# Side-chain edits in a minibinder against an HTH binding domain-like protein

The target was an HTH binding domain-like protein from Bastillevirinae.

Target sequence: MKTVPKRLKKYRMDSGYTIYSLADRLKVNFSTVSYWENGIKFPRPNKMMELEEIFGVSYRELFSDLSKEEVREIELRKNK

Starting binder sequence: DEEREAFLKFYMQFYDYFEKYVRKNGGKPDEKIYRLFEKFFEEFEKSFSGISLEELEEYFKEFIERVKKQ

Predicted starting complex, target first:
Amino acid sequence: MKTVPKRLKKYRMDSGYTIYSLADRLKVNFSTVSYWENGIKFPRPNKMMELEEIFGVSYRELFSDLSKEEVREIELRKNK
Amino acid sequence: DEEREAFLKFYMQFYDYFEKYVRKNGGKPDEKIYRLFEKFFEEFEKSFSGISLEELEEYFKEFIERVKKQ
Repeated sequence: MKTVPKRLKKYRMDSGYTIYSLADRLKVNFSTVSYWENGIKFPRPNKMMELEEIFGVSYRELFSDLSKEEVREIELRKNK
Repeated sequence: DEEREAFLKFYMQFYDYFEKYVRKNGGKPDEKIYRLFEKFFEEFEKSFSGISLEELEEYFKEFIERVKKQ
């Protein structure tokens, strides 16, 4: 099942988090963060509130879809 | 695709209500209330693909009434 990457991925990479370091900050498995970023699962409410606090934007922004151009740009950047 | 859009729309209603509730209660709701919201979300996540959006919204309205009675 394929989904579109969420803007959470961009915000995580722009902030300098790896999937691992964000997962550690939120006390979840790294696979959970991967599921969120790929739109496979949505965070439970308290984790969503934590994400909004960390990145300073609403969940509506975090879970909006990345464009194909944005996905390609992010992959070319190879942020940590 | 259409199922994921329906999931997101319902999630938005659910989370918006949760956030408003937390703010009205000083950002520190009773632990039992937090657990009610989390349990509802877990049930929603497990049941989503087997239930229509209209049915989910009906269950959520009933859930909201139970929270208000707490």

All structures and binding effects described here were computed, not measured.

## 1. Y11→K + E45→R

Predicted affinity decreased sharply with Y11→K + E45→R, and no reliable complex was obtained. In the parent sequence, Y11 in helix 1 lay against target F42, M48 and Y59 and hydrogen-bonded to the P43 backbone, whereas binder E45 only grazed F42. Replacing an aromatic ring with a charge in this nonpolar patch was the likelier cause, although the edits were not separated.

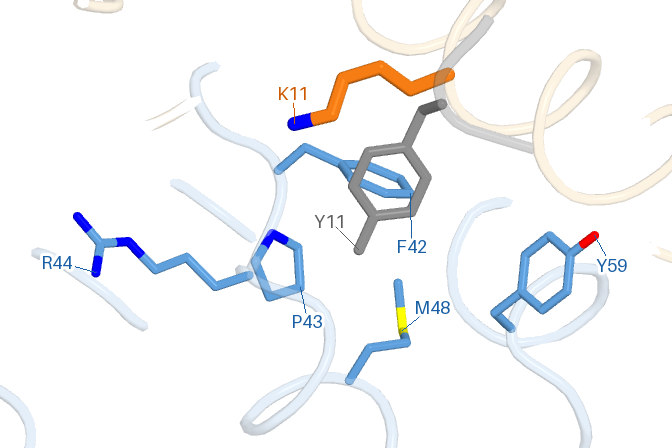
Y11→K near target F42, P43, M48 and Y59, with the old side chain gray, the new one orange and target residues blue. Dashes in these pictures mark polar contacts in a single prediction; the text goes by what most predictions agree on, which may be fewer bonds.

## 2. Y15→H

Y15→H gave a much poorer predicted binder with no well-defined placement. Y15 had contacted target P45, M48, M49, E52 and Y59, hydrogen-bonding to E52 and the M49 backbone. The smaller, more polar histidine probably could neither fill this site nor reach the same partners.

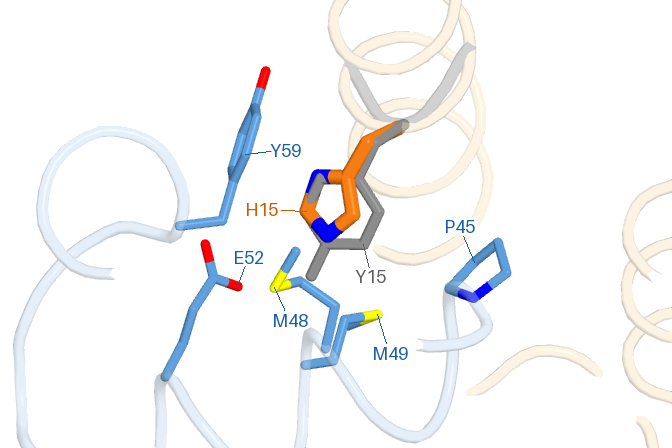
Y15→H among target P45, M48, M49, E52 and Y59.

## 3. D16→K + E38→K

The calculation strongly disfavored D16→K + E38→K and could not position the binder reliably. D16 had formed a salt bridge with target R60 and a hydrogen bond with Y59, while E38 in helix 2 had hydrogen-bonded to target N46. Both charge reversals may have introduced repulsion from this arginine-bearing surface.

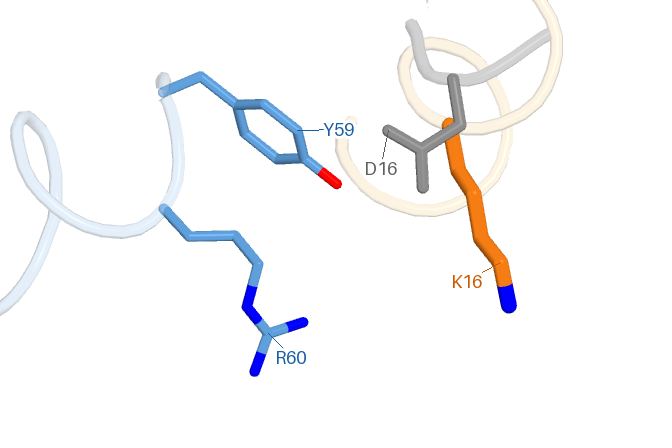
D16→K beside target Y59 and R60.

## 4. E38→R

E38→R was computed to be very unfavorable, leaving the binding mode uncertain. A positive residue here was therefore damaging on its own, plausibly because it disrupted the hydrogen bond to target N46 and faced target R44.

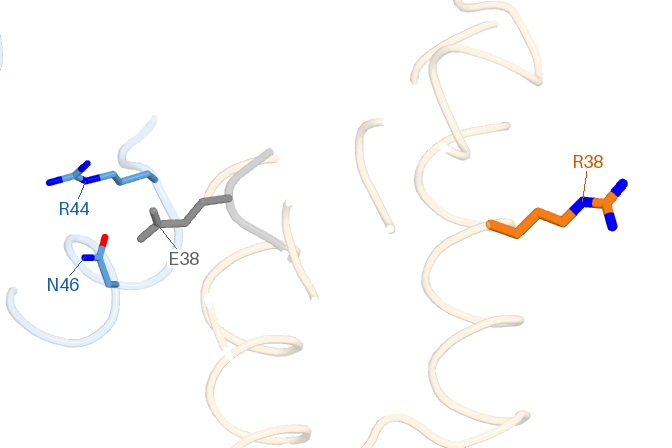
E38→R near target R44 and N46, overlaid on the parent pose.

## 5. Y11→F + E38→P

Y11→F + E38→P caused a large decrease in predicted affinity, with no dependable complex. Phenylalanine lacked the hydroxyl for bonding to the target P43 backbone. Proline removed the side chain that bonded to target N46 and may have distorted helix 2. Either edit could have been responsible.

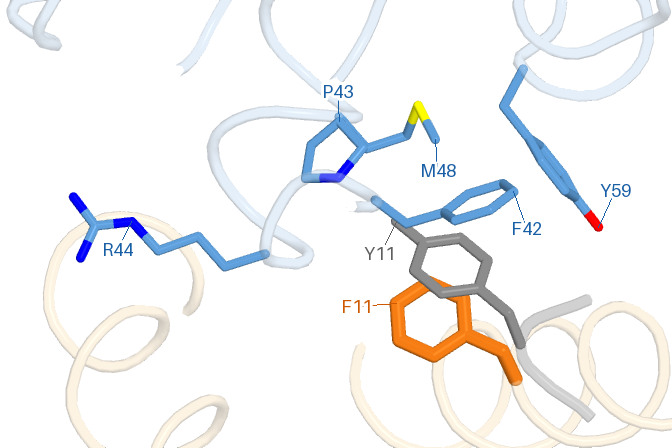
Y11→F near target F42, P43, M48 and Y59, overlaid on the parent pose.

## 6. Y11→F + M12→E

Y11→F + M12→E was also strongly disfavored, and its placement was unresolved. M12 had rested against target Y59 and R60, with its backbone hydrogen-bonded to Y59. Glutamate might have paired with R60 but offered less nonpolar surface. This second result with F11 suggested that the tyrosine hydroxyl mattered, without isolating it.

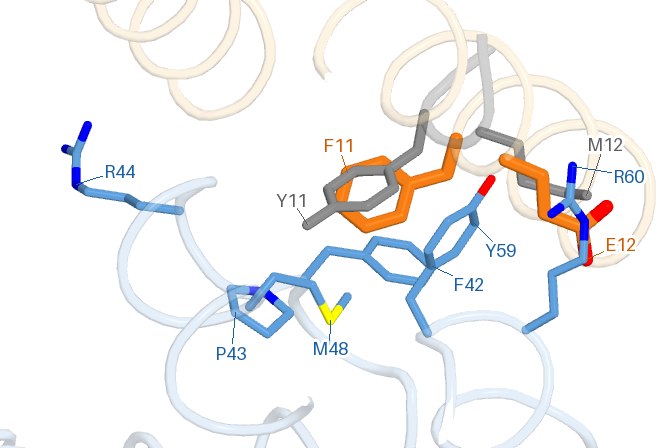
Y11→F + M12→E near target F42, P43, Y59 and R60.

## 7. R4→Q + M12→K

Predicted affinity was essentially unchanged by R4→Q + M12→K, and the parent sequence was retained. Position 4 exchanged a glancing contact with target T3 for equally marginal ones with M1 and G39. K12 still lay against target Y59, presumably through its methylene chain, but lost the backbone hydrogen bond and brought a positive charge near R60. A new contact between binder Y34 and target N46 may have compensated.

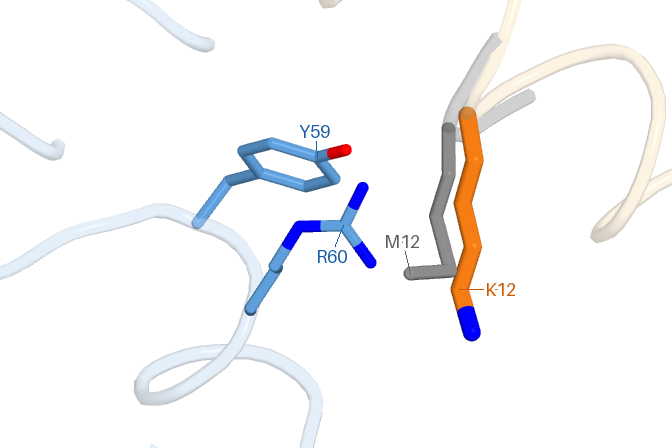
M12→K beside target Y59 and R60.

## 8. F14→L + F41→E

F14→L + F41→E produced a far poorer predicted binder that could not be placed with confidence. F14 in helix 1 and F41 in helix 2 had both covered target P45, and F41 also contacted R44. Aromatic rings pack well against proline, so removing both probably weakened this patch.

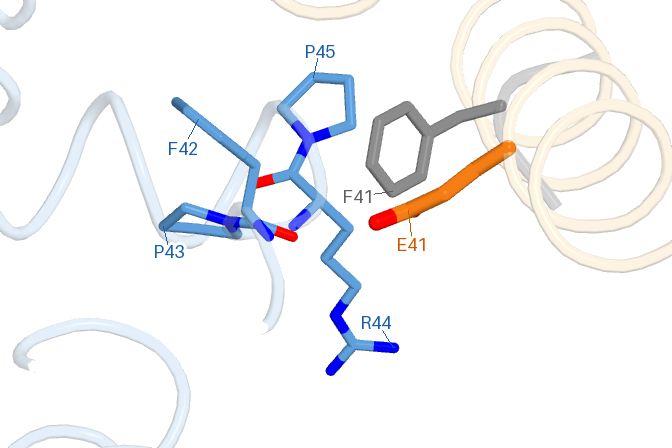
F41→E near target F42, P43, R44 and P45, overlaid on the parent pose.

## 9. M12→F

Predicted affinity fell steeply with M12→F, and no trustworthy pose emerged. Since lysine had been tolerated alongside R4→Q, the space beside target Y59 and R60 may suit a slender, flexible chain better than a rigid ring.

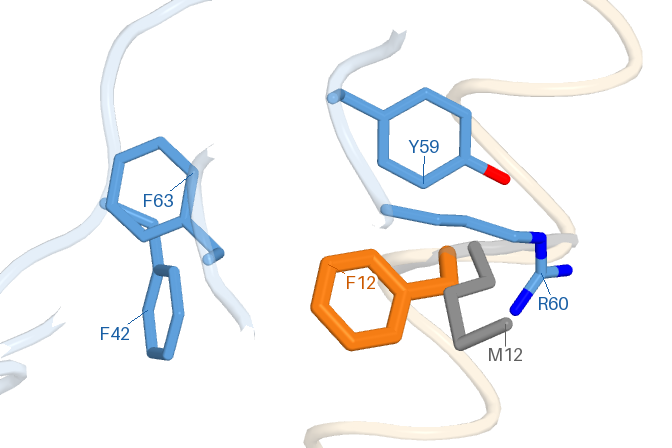
M12→F near target F42, Y59, R60 and F63.

## 10. F41→L

F41→L was computed to be highly unfavorable and left the complex poorly defined. Hydrophobicity alone was evidently insufficient, suggesting that packing against target R44 and P45 depended on the broad, flat ring.

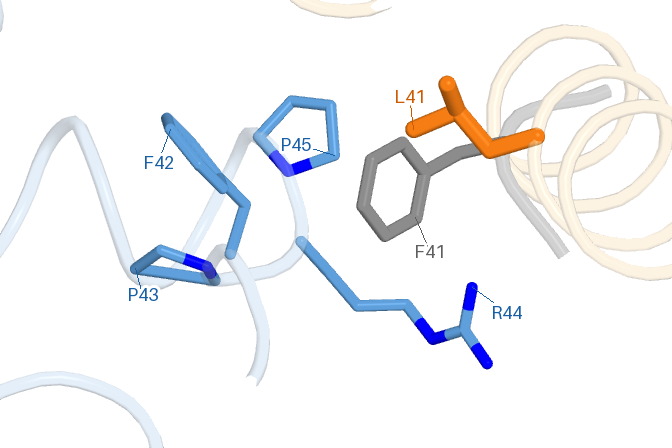
F41→L near target F42, P43, R44 and P45.

## 11. L8→Q + D16→E

Predicted affinity increased greatly with L8→Q + D16→E, and this variant became the parent sequence. Q8 in helix 1 preserved leucine's contact with target F42 and added hydrogen bonds to K6 and the F63 backbone. E16 kept the salt bridge to target R60 but no longer touched Y59.

Elsewhere, binder Y11, M12 and E19 gained packing with target P43, F63 and Y59, respectively, while binder F7, M12 and V22 lost contact with F42, R60 and M49. Glutamine's ability to pack and hydrogen-bond at once offered a plausible explanation, but neither edit was tested alone.

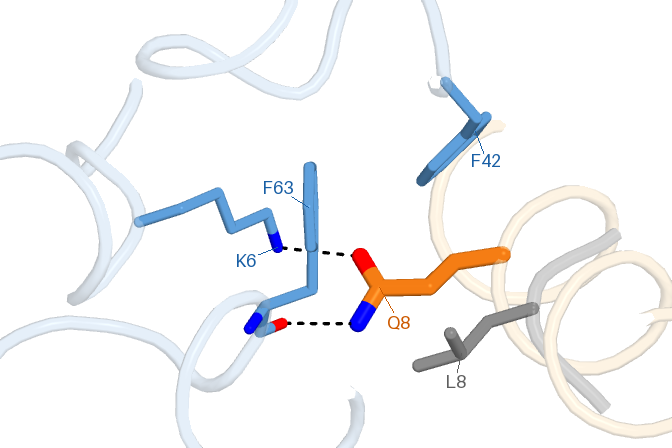
L8→Q among target K6, F42 and F63.

## 12. I51→G

I51→G was strongly favored by the calculation and was carried forward with Q8 and E16. Neither residue at this loop position made a persistent target contact. At the binder's N-terminus, however, D1 gained a hydrogen bond to the target K2 backbone, and E3 and R4 settled against target M1, while binder M12 lost contact with F63. Glycine may have relaxed the loop after helix 2 and acted indirectly, but the contacts did not establish a mechanism.

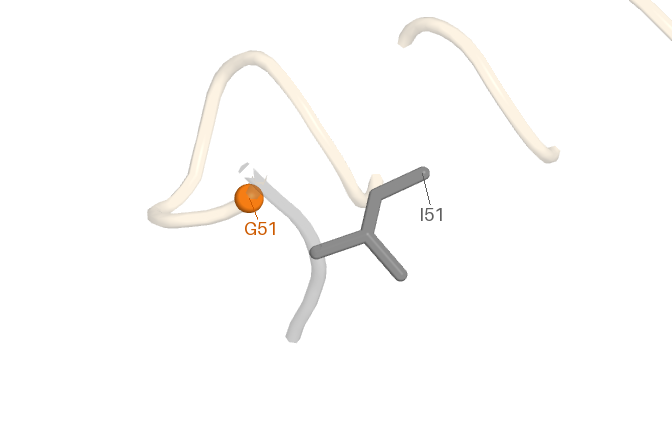
I51→G, with no target residue close enough to be drawn.

## 13. E3→K + E57→I

E3→K + E57→I gave a much poorer predicted binder than the new parent sequence. K3 lost the contact with target M1, and position 57 in helix 3 stayed off the interface. Binder R4 also left M1, and both D1 and R4 lost hydrogen bonds to the K2 backbone. New packing of binder M12 on target F63 and binder F48 on target I40 did not compensate. The lysine may have been repelled by the target's basic N-terminus, although an effect of I57 on the fold was not excluded.

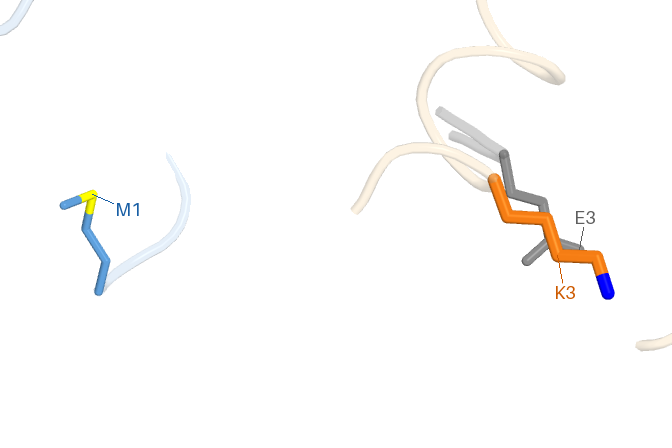
E3→K near target M1.

## 14. A6→I

A6→I markedly decreased predicted affinity, although neither residue consistently touched the target. Binder E3 and K28 lost packing with target M1 and M49, and binder Y34 lost its hydrogen bond to the N46 backbone. The β-branched isoleucine may have disturbed helix 1, but local contacts did not explain the result.

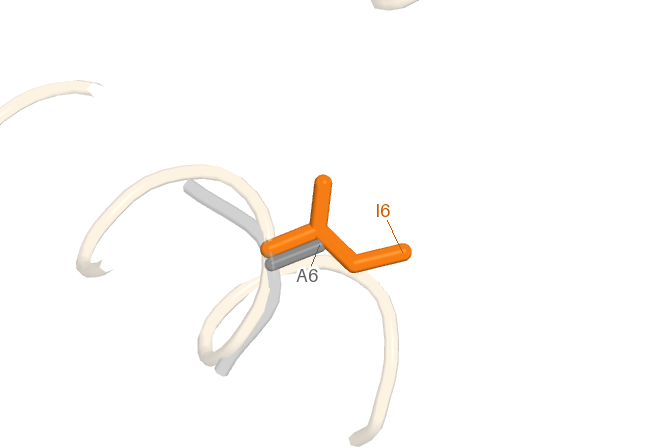
A6→I, with no target residue within drawing range.

## 15. D1→S + K9→E

D1→S + K9→E was computed to be roughly neutral and was not adopted. E9 formed a salt bridge with target R60, where K9 had made no steady contact, and binder M12 regained target F63. Conversely, S1 and R4 lacked the hydrogen bonds to the target K2 backbone, E3 left M1, and Y34 lost its bond to the N46 backbone.

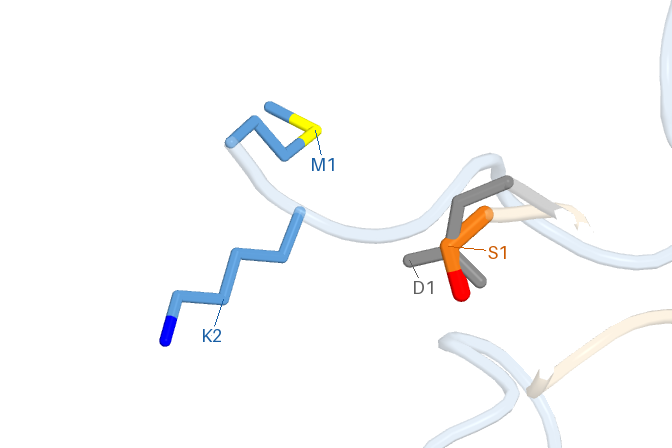
D1→S near target M1 and K2.

## 16. Y15→F + E38→D

Y15→F + E38→D was disfavored by the calculation, though less severely than the earlier edits at these positions. F15 retained tyrosine's packing partners but lost the hydrogen bonds to target E52 and the M49 backbone. D38 preserved the salt bridge that E38 now made with target R44. Binder R4 gained target V4, while the K28 contact with target M49 and the Y34 bond to the N46 backbone disappeared. The missing hydroxyl was the more apparent cause, but the shorter acid may have contributed.

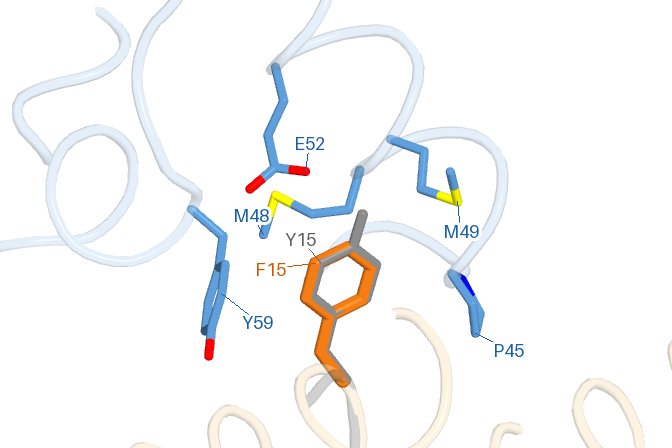
Y15→F among target P45, M48, M49, E52 and Y59.

## 17. D1→S

D1→S alone left predicted affinity about the same, and the parent sequence was kept. Hydrogen bonds from binder positions 1 and 4 to the target K2 backbone were lost, as was packing of E3 and F48 on target M1, while M12 regained F63. These terminal contacts thus appeared dispensable. Comparison with variant 15 also implied little net benefit from the E9 salt bridge.

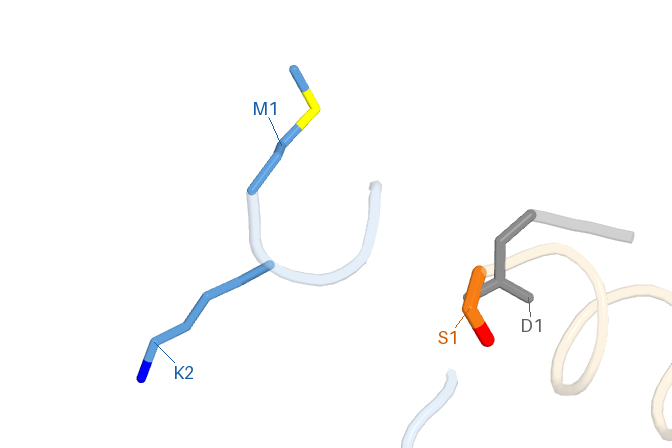
D1→S beside target M1 and K2.

## Final design and target preferences

The best design was variant 12, carrying L8→Q + D16→E + I51→G. It was a far better predicted binder than the starting design, with a confidently modelled interface.

Final binder sequence: DEEREAFQKFYMQFYEYFEKYVRKNGGKPDEKIYRLFEKFFEEFEKSFSGGSLEELEEYFKEFIERVKKQ

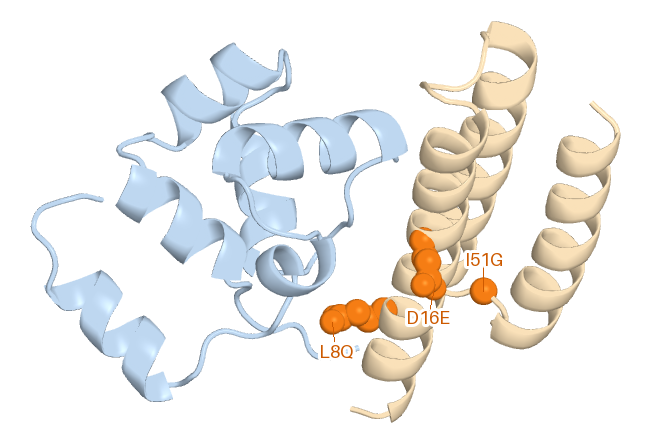
The final complex, with the target pale blue, the binder pale orange and side chains that differ from the start as orange spheres.

The predictions favored an aromatic core of binder Y11, F14, Y15, F18 and F41 over target F42–P45, M48, M49 and Y59. Single edits supported Y15 and F41 most directly, and tyrosines at 11 and 15 supplied hydrogen bonds as well as packing. Around this core, they favored glutamine at binder position 8 together with glutamate at 16, the latter facing target R60, and an acid at 38 facing target R44. Position 12 appeared to need a flexible chain able to pack on target Y59. Away from the interface, glycine at 51 and alanine at 6 were preferred to isoleucine.

The calculations argued against shrinking the core aromatics, placing phenylalanine at 12, or introducing a positive charge at 38 and, less certainly, at 3, 11 or 16.